The target was the ATP-cone domain of the transcriptional repressor NrdR from Ehrlichia canis.

Target sequence: FMVIKKNGETEPFNKQKLLSSILIATKKRPVSHEGINVMVNNIFYELEGKKENAVPTDVIGKMVMDNLFKLDKVAYVRFASVYMNFKNIND

Starting binder: SEYLDKLKEVFKKVGLTEAAEVVEELEENPDSLVELMEALGEGSEEEAEEMIEFMREAIEEFQ

Structure prediction before any mutation:
Amino acid sequence: FMVIKKNGETEPFNKQKLLSSILIATKKRPVSHEGINVMVNNIFYELEGKKENAVPTDVIGKMVMDNLFKLDKVAYVRFASVYMNFKNIND
Amino acid sequence: SEYLDKLKEVFKKVGLTEAAEVVEELEENPDSLVELMEALGEGSEEEAEEMIEFMREAIEEFQ
Repeated sequence: FMVIKKNGETEPFNKQKLLSSILIATKKRPVSHEGINVMVNNIFYELEGKKENAVPTDVIGKMVMDNLFKLDKVAYVRFASVYMNFKNIND
Repeated sequence: SEYLDKLKEVFKKVGLTEAAEVVEELEENPDSLVELMEALGEGSEEEAEEMIEFMREAIEEFQ
């Protein structure tokens, strides 16, 4: 499936880039790599289960935040702050 | 702190009200507040600046 970026462009979903973002957000936190991999796979499977050809990046970002909230609230805030800083800086 | 107050305000502006509530919850516990401040890089952590740059690139590709 495709991801609709904020600039209107679309590209294939890249699970590896999503994993990398989450690993950075969970750095220094007591969150296992295995738990992170499970989370990334669950997000991927849920998105495939929707059977949508294109998914907005905001949906993916929210799914990541919802999952991080369950794993580590500090990592959740850190991911959210980076996500928000990107929007704030470009806006 | 003033930094966390600003962070909460920006979260609310972009529609991340849940994140702002989590920040308030963490502020109420001194141990979690310390961990949060360290993770956010309270204005000077070089590692935090590098992480923000990496996350910006990753988010742009996915968002």

Nothing was measured; all structures and outcomes here are computed predictions.

Step 1 was V22A/F62L. Binder V22 had touched target F69, K73, Y76 and V77, and binder F62 target F13, N14, K17 and L18. The pair was predicted to leave binding about unchanged, so the start remained the incumbent. A22 kept only target Y76 and L62 only target L18, suggesting the other contacts were dispensable.

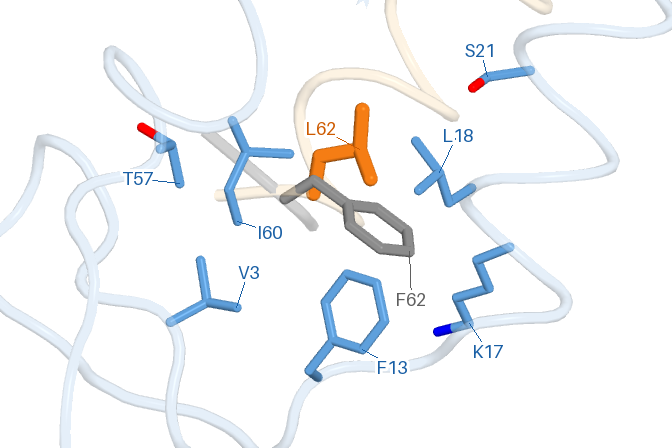
F62L near target K17, L18 and S21, with the old side chain gray, the new orange and target residues blue. Only one of the repeated predictions is pictured each time, with dashes for its possible hydrogen bonds; the text goes by what most predictions agree on, which may be fewer bonds.

Step 2 tried L16M/V22A/I52M. Binder L16 had rested on target M65 and V22 on the patch around target Y76, while I52 grazed target V82. Modelled binding was about as strong as in the incumbent, which stayed. The pose shifted, with M16 adding target A80, Y83 and M84 and M52 reaching target F86; losses at binder F11 and M55 perhaps offset this.

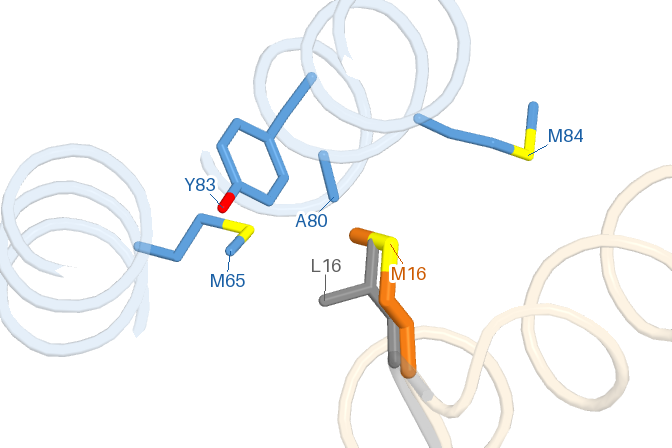
L16M with target M65, A80, Y83 and M84.

Step 3, V10R/F54E, changed residues lying against target M84 and I24, respectively. Predicted affinity came out ahead, making this the incumbent. Both new side chains kept the same partners, so the contacts did not explain the gain.

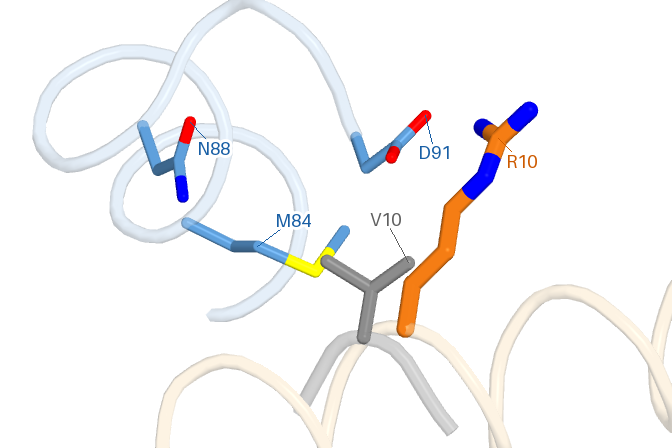
V10R with target M84, N88 and D91.

Step 4 was K13R/I52V. Binder K13 had no lasting partner, and I52 touched target V82. The prediction classed the variant as affinity-preserving, and it was not kept. Neither new residue held the target, so that contact apparently mattered little.

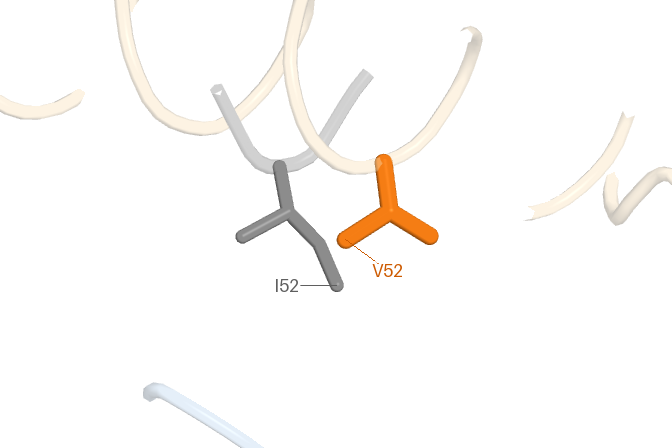
I52V, with the old binder overlaid on the new pose and no target residue close enough to draw.

Step 5 tried I52Q/E57Q/E60K. Binder I52 had leaned on target V82, while E57 brushed target K17 and E60 target K5 and E11. The binder was expected to hold much as before, and the incumbent stood. Neither glutamine engaged, and K60 hydrogen-bonded to target K5 through its backbone, which needs no particular side chain.

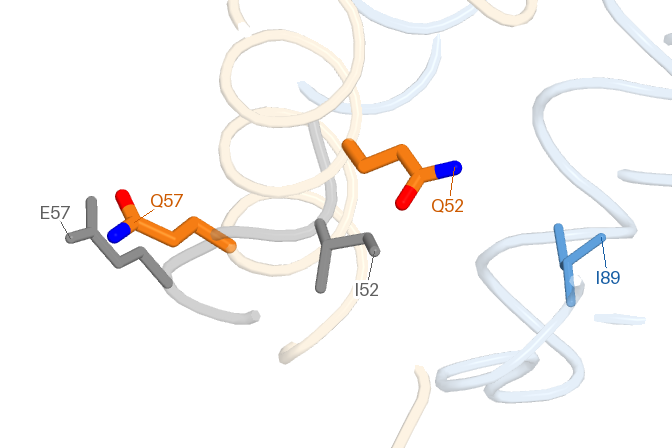
I52Q/E57Q with target I89.

Step 6 was M51D/E60K/F62L. Binder M51 had lain against target I24, R78 and V82; E60 and F62 now only skimmed the surface near target E11. These mutations were predicted to help binding and were adopted. D51 formed salt bridges with target K27 and K28. L62 met target L18 and S21, its backbone bonding to target K5 and T57, while K60 had no steady partner. Charge pairing plausibly helped, though no mutation was isolated.

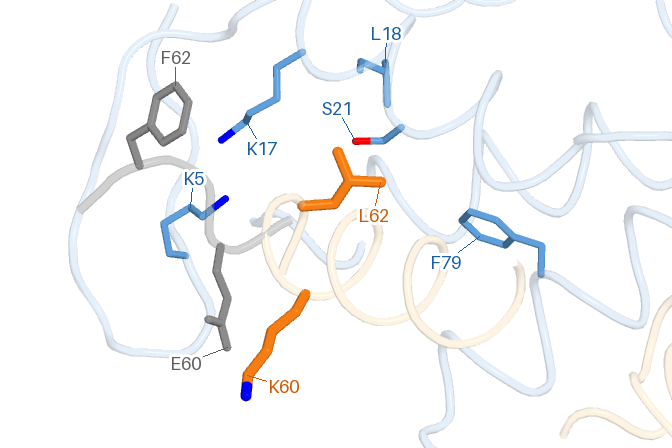
F62L/E60K with target K5, L18 and S21.

Step 7 tried V22E/A39Q/E61D. Binder V22 had sat by target F69, Y76 and V77, A39 touched target R78, and the E61 backbone bonded to target K5 and K17. Modelled binding was weaker than in the incumbent, which stayed. E22 lost target Y76, Q39 added hydrogen bonds to target K28 and R78, and D61 kept the backbone bonds. A carboxylate in a largely hydrophobic patch may have outweighed the gains.

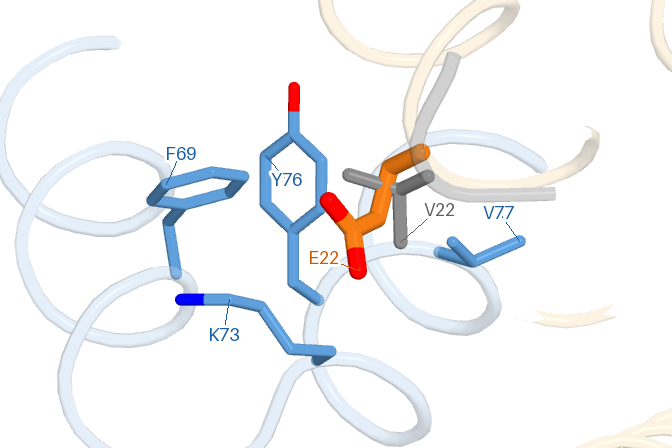
V22E with target F69, K73, Y76 and V77.

Step 8 was A19G/L40Y. Binder A19 had contacted target Y76, and L40 grazed target V77, R78 and S81. Computed affinity came out behind, and both were dropped. Y40 hydrogen-bonded to target S81, but binder F11 lost that residue and G19 nearly left target Y76. Glycine may have loosened helix 2, or tyrosine crowded its neighbours.

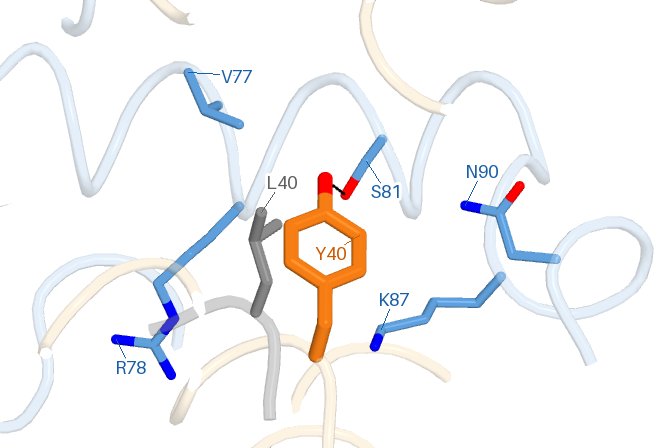
L40Y with target V77, R78 and S81.

Step 9, A39V/R56N/E61I, changed residues that met target R78, V82 and the K5 and K17 pair, respectively. The prediction marked it as affinity-lowering, and it was discarded. V39 added target V74, N56 nearly released target V82, and I61 traded its backbone bond to target K17 for packing. Binder K6 and R10 also lost hydrogen bonds, suggesting a disturbance reaching helix 1.

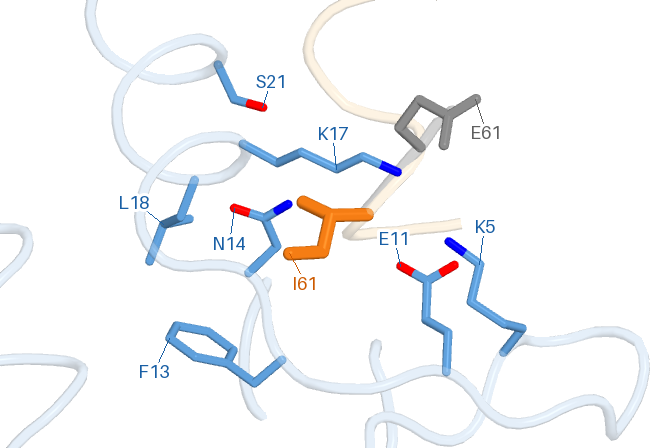
E61I with target K5, F13, N14 and K17.

Step 10 tried E45D/I59V. Binder E45 had been free in a loop, while I59 sat against target F79, V82 and Y83. The variant was expected to bind more avidly and became the incumbent. D45 stayed free, and V59 kept the same partners. The smaller valine may have let helix 4 settle, since binder I52 gained target V82 and binder M55 target I24.

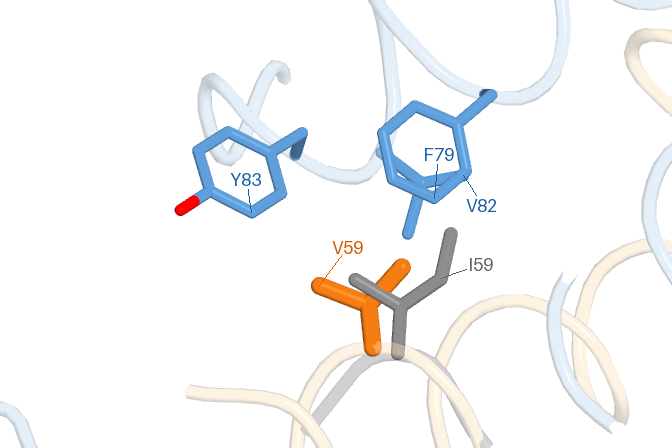
I59V with target F79, V82 and Y83.

Step 11 was R10K/V22A/E54Q. Binder R10 had lain on target F86 and I89 and bonded to the backbone between them, V22 occupied its usual patch, and E54 paired with target K27. Predicted binding hardly changed, and the incumbent stood. K10 kept the packing without the bonds, A22 touched only target Y76, and Q54 hydrogen-bonded to target K27, apparently adequate substitutes.

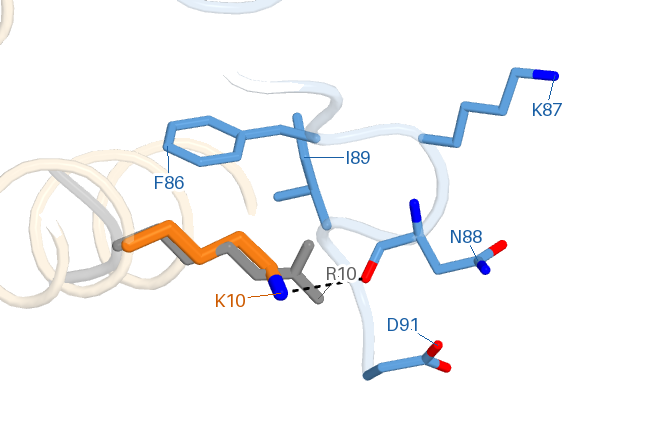
R10K with target F86, K87, N88 and I89.

Step 12 tried L33K/V34A/E61R. Binder L33 and V34 had no stable contacts; E61 rested on target K17 alongside its backbone bonds. Modelled binding was stronger, and all three were carried forward. K33 and A34 stayed unengaged, and R61 kept the backbone bonds to target K5 and K17. The contacts offered no clear reason.

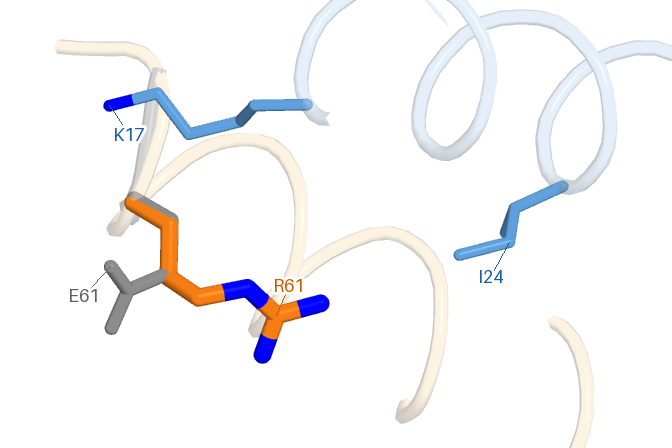
E61R with target K17 and I24.

Step 13 was R10H/E35G/Q63L. Binder R10 had held target F86, K87 and I89, E35 paired with target R29, and Q63 bonded to the backbone of target K6 and Y83. Predicted affinity fell far behind, and the incumbent stayed. H10 and G35 scarcely reached the target, while L63 lost the bond to target Y83. Losing the loop grip and polar anchors together probably explained the drop.

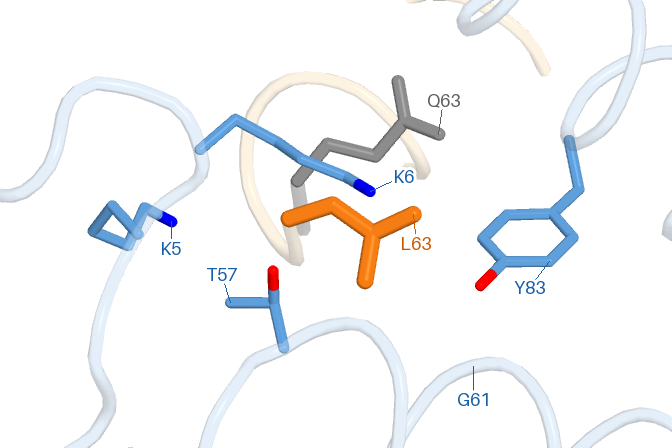
Q63L with target K6, T57, G61 and Y83.

Step 14 tried F11L/D51E/E54K. Binder F11 had spanned target V77, A80, S81 and F86, D51 paired with target K27 and K28, and E54 with target K27. The prediction rated it strongly affinity-lowering, and it was dropped. L11 kept only target F86, E51 only target K28, and K54 formed no salt bridge. Thinner packing and a positive charge near the target lysines were both likely costs.

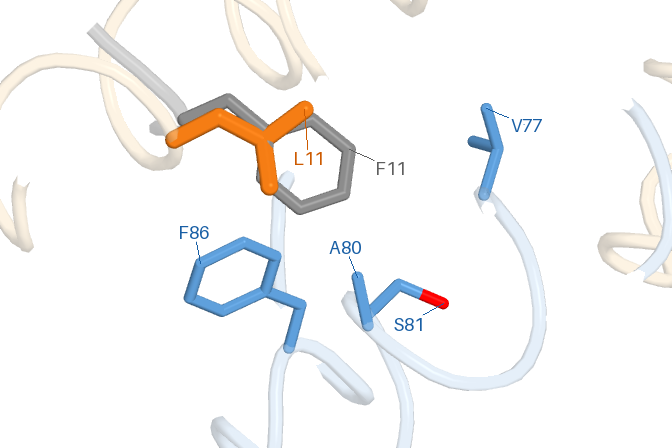
F11L with target V77, A80, S81 and F86.

Step 15 was K6N/L62F. Binder K6 had engaged target I89 and N90, and L62 touched target S21 and F79. The variant was expected to bind less avidly and was set aside. N6 bonded to the backbone of target I89 instead of N90. F62 moved to target L18, I60, G61 and Y83 and lost its backbone bond to target K5, perhaps because the ring displaced the helix end.

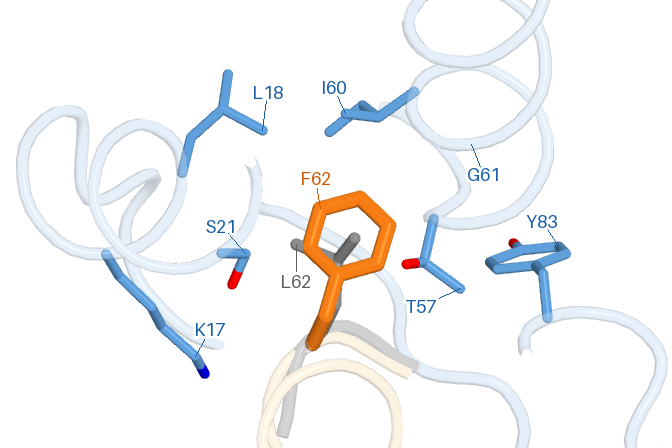
L62F with target L18, I60, G61 and Y83.

Step 16 tried V22A/E28K/E38N. Of these binder residues, only V22 had steady partners, target F69, K73, Y76 and V77. The mutations were predicted to help binding and were kept. A22 made only glancing contact, and binder K28 and N38 none that lasted. Since earlier V22A variants had come out even, removing surface acids may have contributed, but the contacts did not show how.

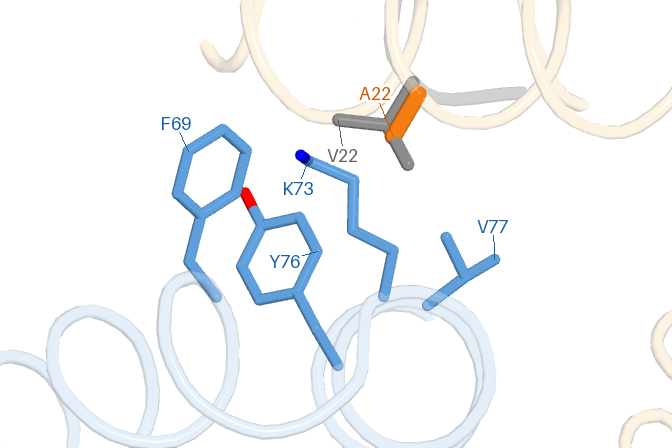
V22A with target F69, K73, Y76 and V77.

Step 17 was Y3S/R56A. Binder Y3 had covered target I89 and N90, and R56 touched target V82. Modelled binding was far weaker than in the incumbent, which stayed. S3 lost contact, and A56 met target F86, which binder L7 and R10 released. Helix 1 seemed to have lost its hold on that loop.

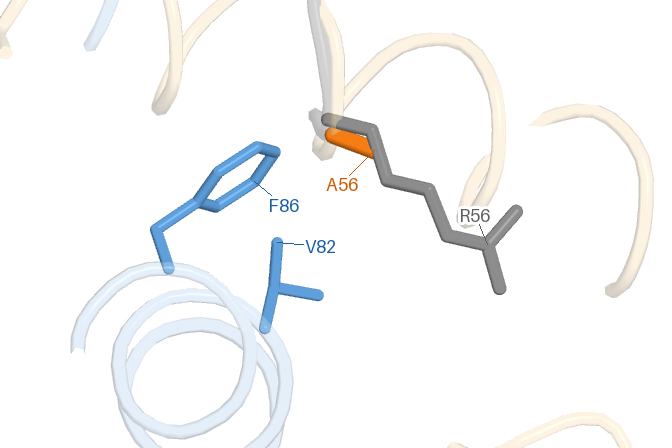
R56A with target V82 and F86.

Step 18 tried L16V/E47Y/V59F. Binder L16 had touched target M84, E47 paired with target K28, and V59 met target F79, V82 and Y83. Computed affinity came out far behind, and none was kept. V16 retained its partner, Y47 gave up the salt bridge, and F59 additionally reached target A25. The lost charge and an overfilled site were plausible causes.

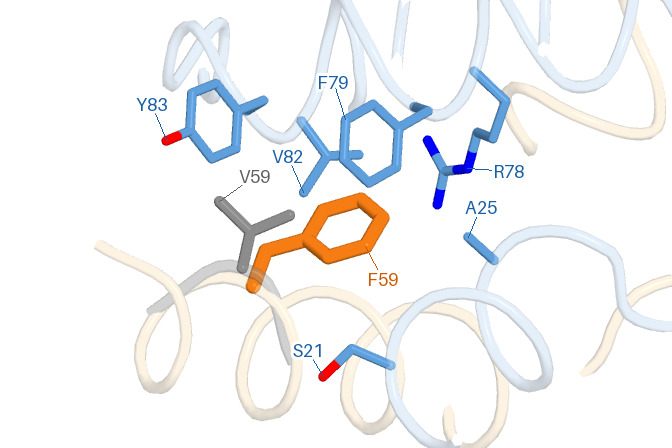
V59F with target A25, F79, V82 and Y83.

Step 19 was V59F/R61D. Binder V59 had occupied that same site, and the R61 backbone bonded to target K5 and K17. The prediction labelled it strongly affinity-lowering, leaving the incumbent in place. D61 gained a salt bridge with target K17, and F59 again reached target A25. Two large losses sharing V59F suggested, without isolating it, that the ring was too bulky.

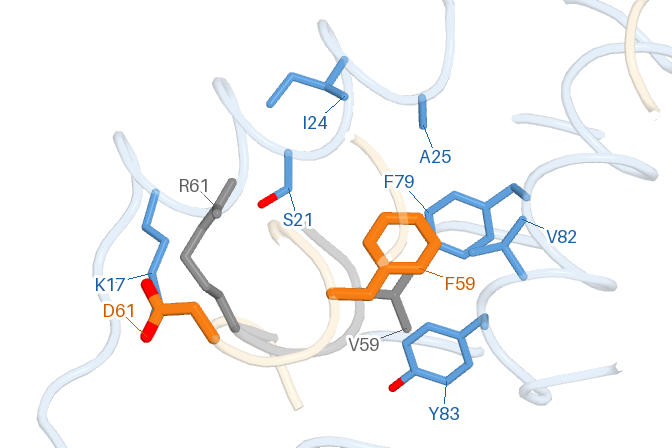
V59F/R61D with target K17, A25, F79, V82 and Y83.

The best design came from step 16 and was predicted to bind far better than the start, with a confidently modelled interface. It carried V10R/V22A/E28K/L33K/V34A/E38N/E45D/M51D/F54E/I59V/E60K/E61R/F62L.

Final binder: SEYLDKLKERFKKVGLTEAAEAVEELEKNPDSKAELMNALGEGSDEEAEEDIEEMREAVKRLQ

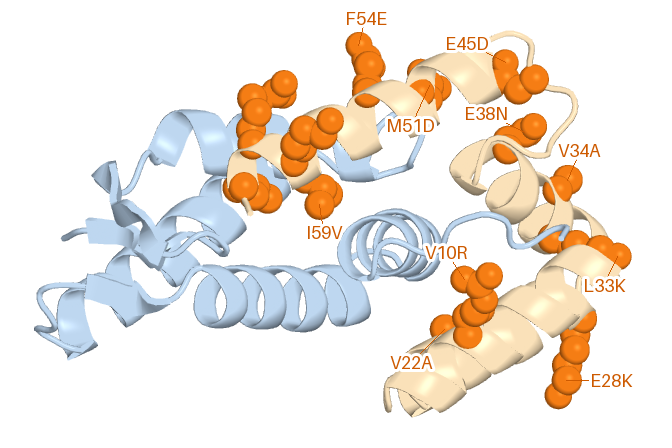
The final complex, with the target pale blue, the binder pale orange and side chains differing from the start as orange spheres.

Most mutations came in groups, so individual roles remain inferences. On binder helix 1, the predictions favored aromatic Y3 and F11 and a long basic residue at 10, together holding the target loop from F86 to N90. They favored acids at binder 35, 47, 51 and 54, facing target K27, K28 and R29, although glutamine was tolerated at 54. Around target F79, V82 and Y83 they favored aliphatic packing from binder M55, a compact V59 and L62, with binder 61 to 63 anchored by backbone hydrogen bonds. Alanine sufficed at binder 22. They disfavored variants with a ring at binder 59, an acid at 22, lysine at 54, glycine at helical positions 19 or 35, or shortened side chains at 3, 6 and 11, even when new contacts appeared elsewhere.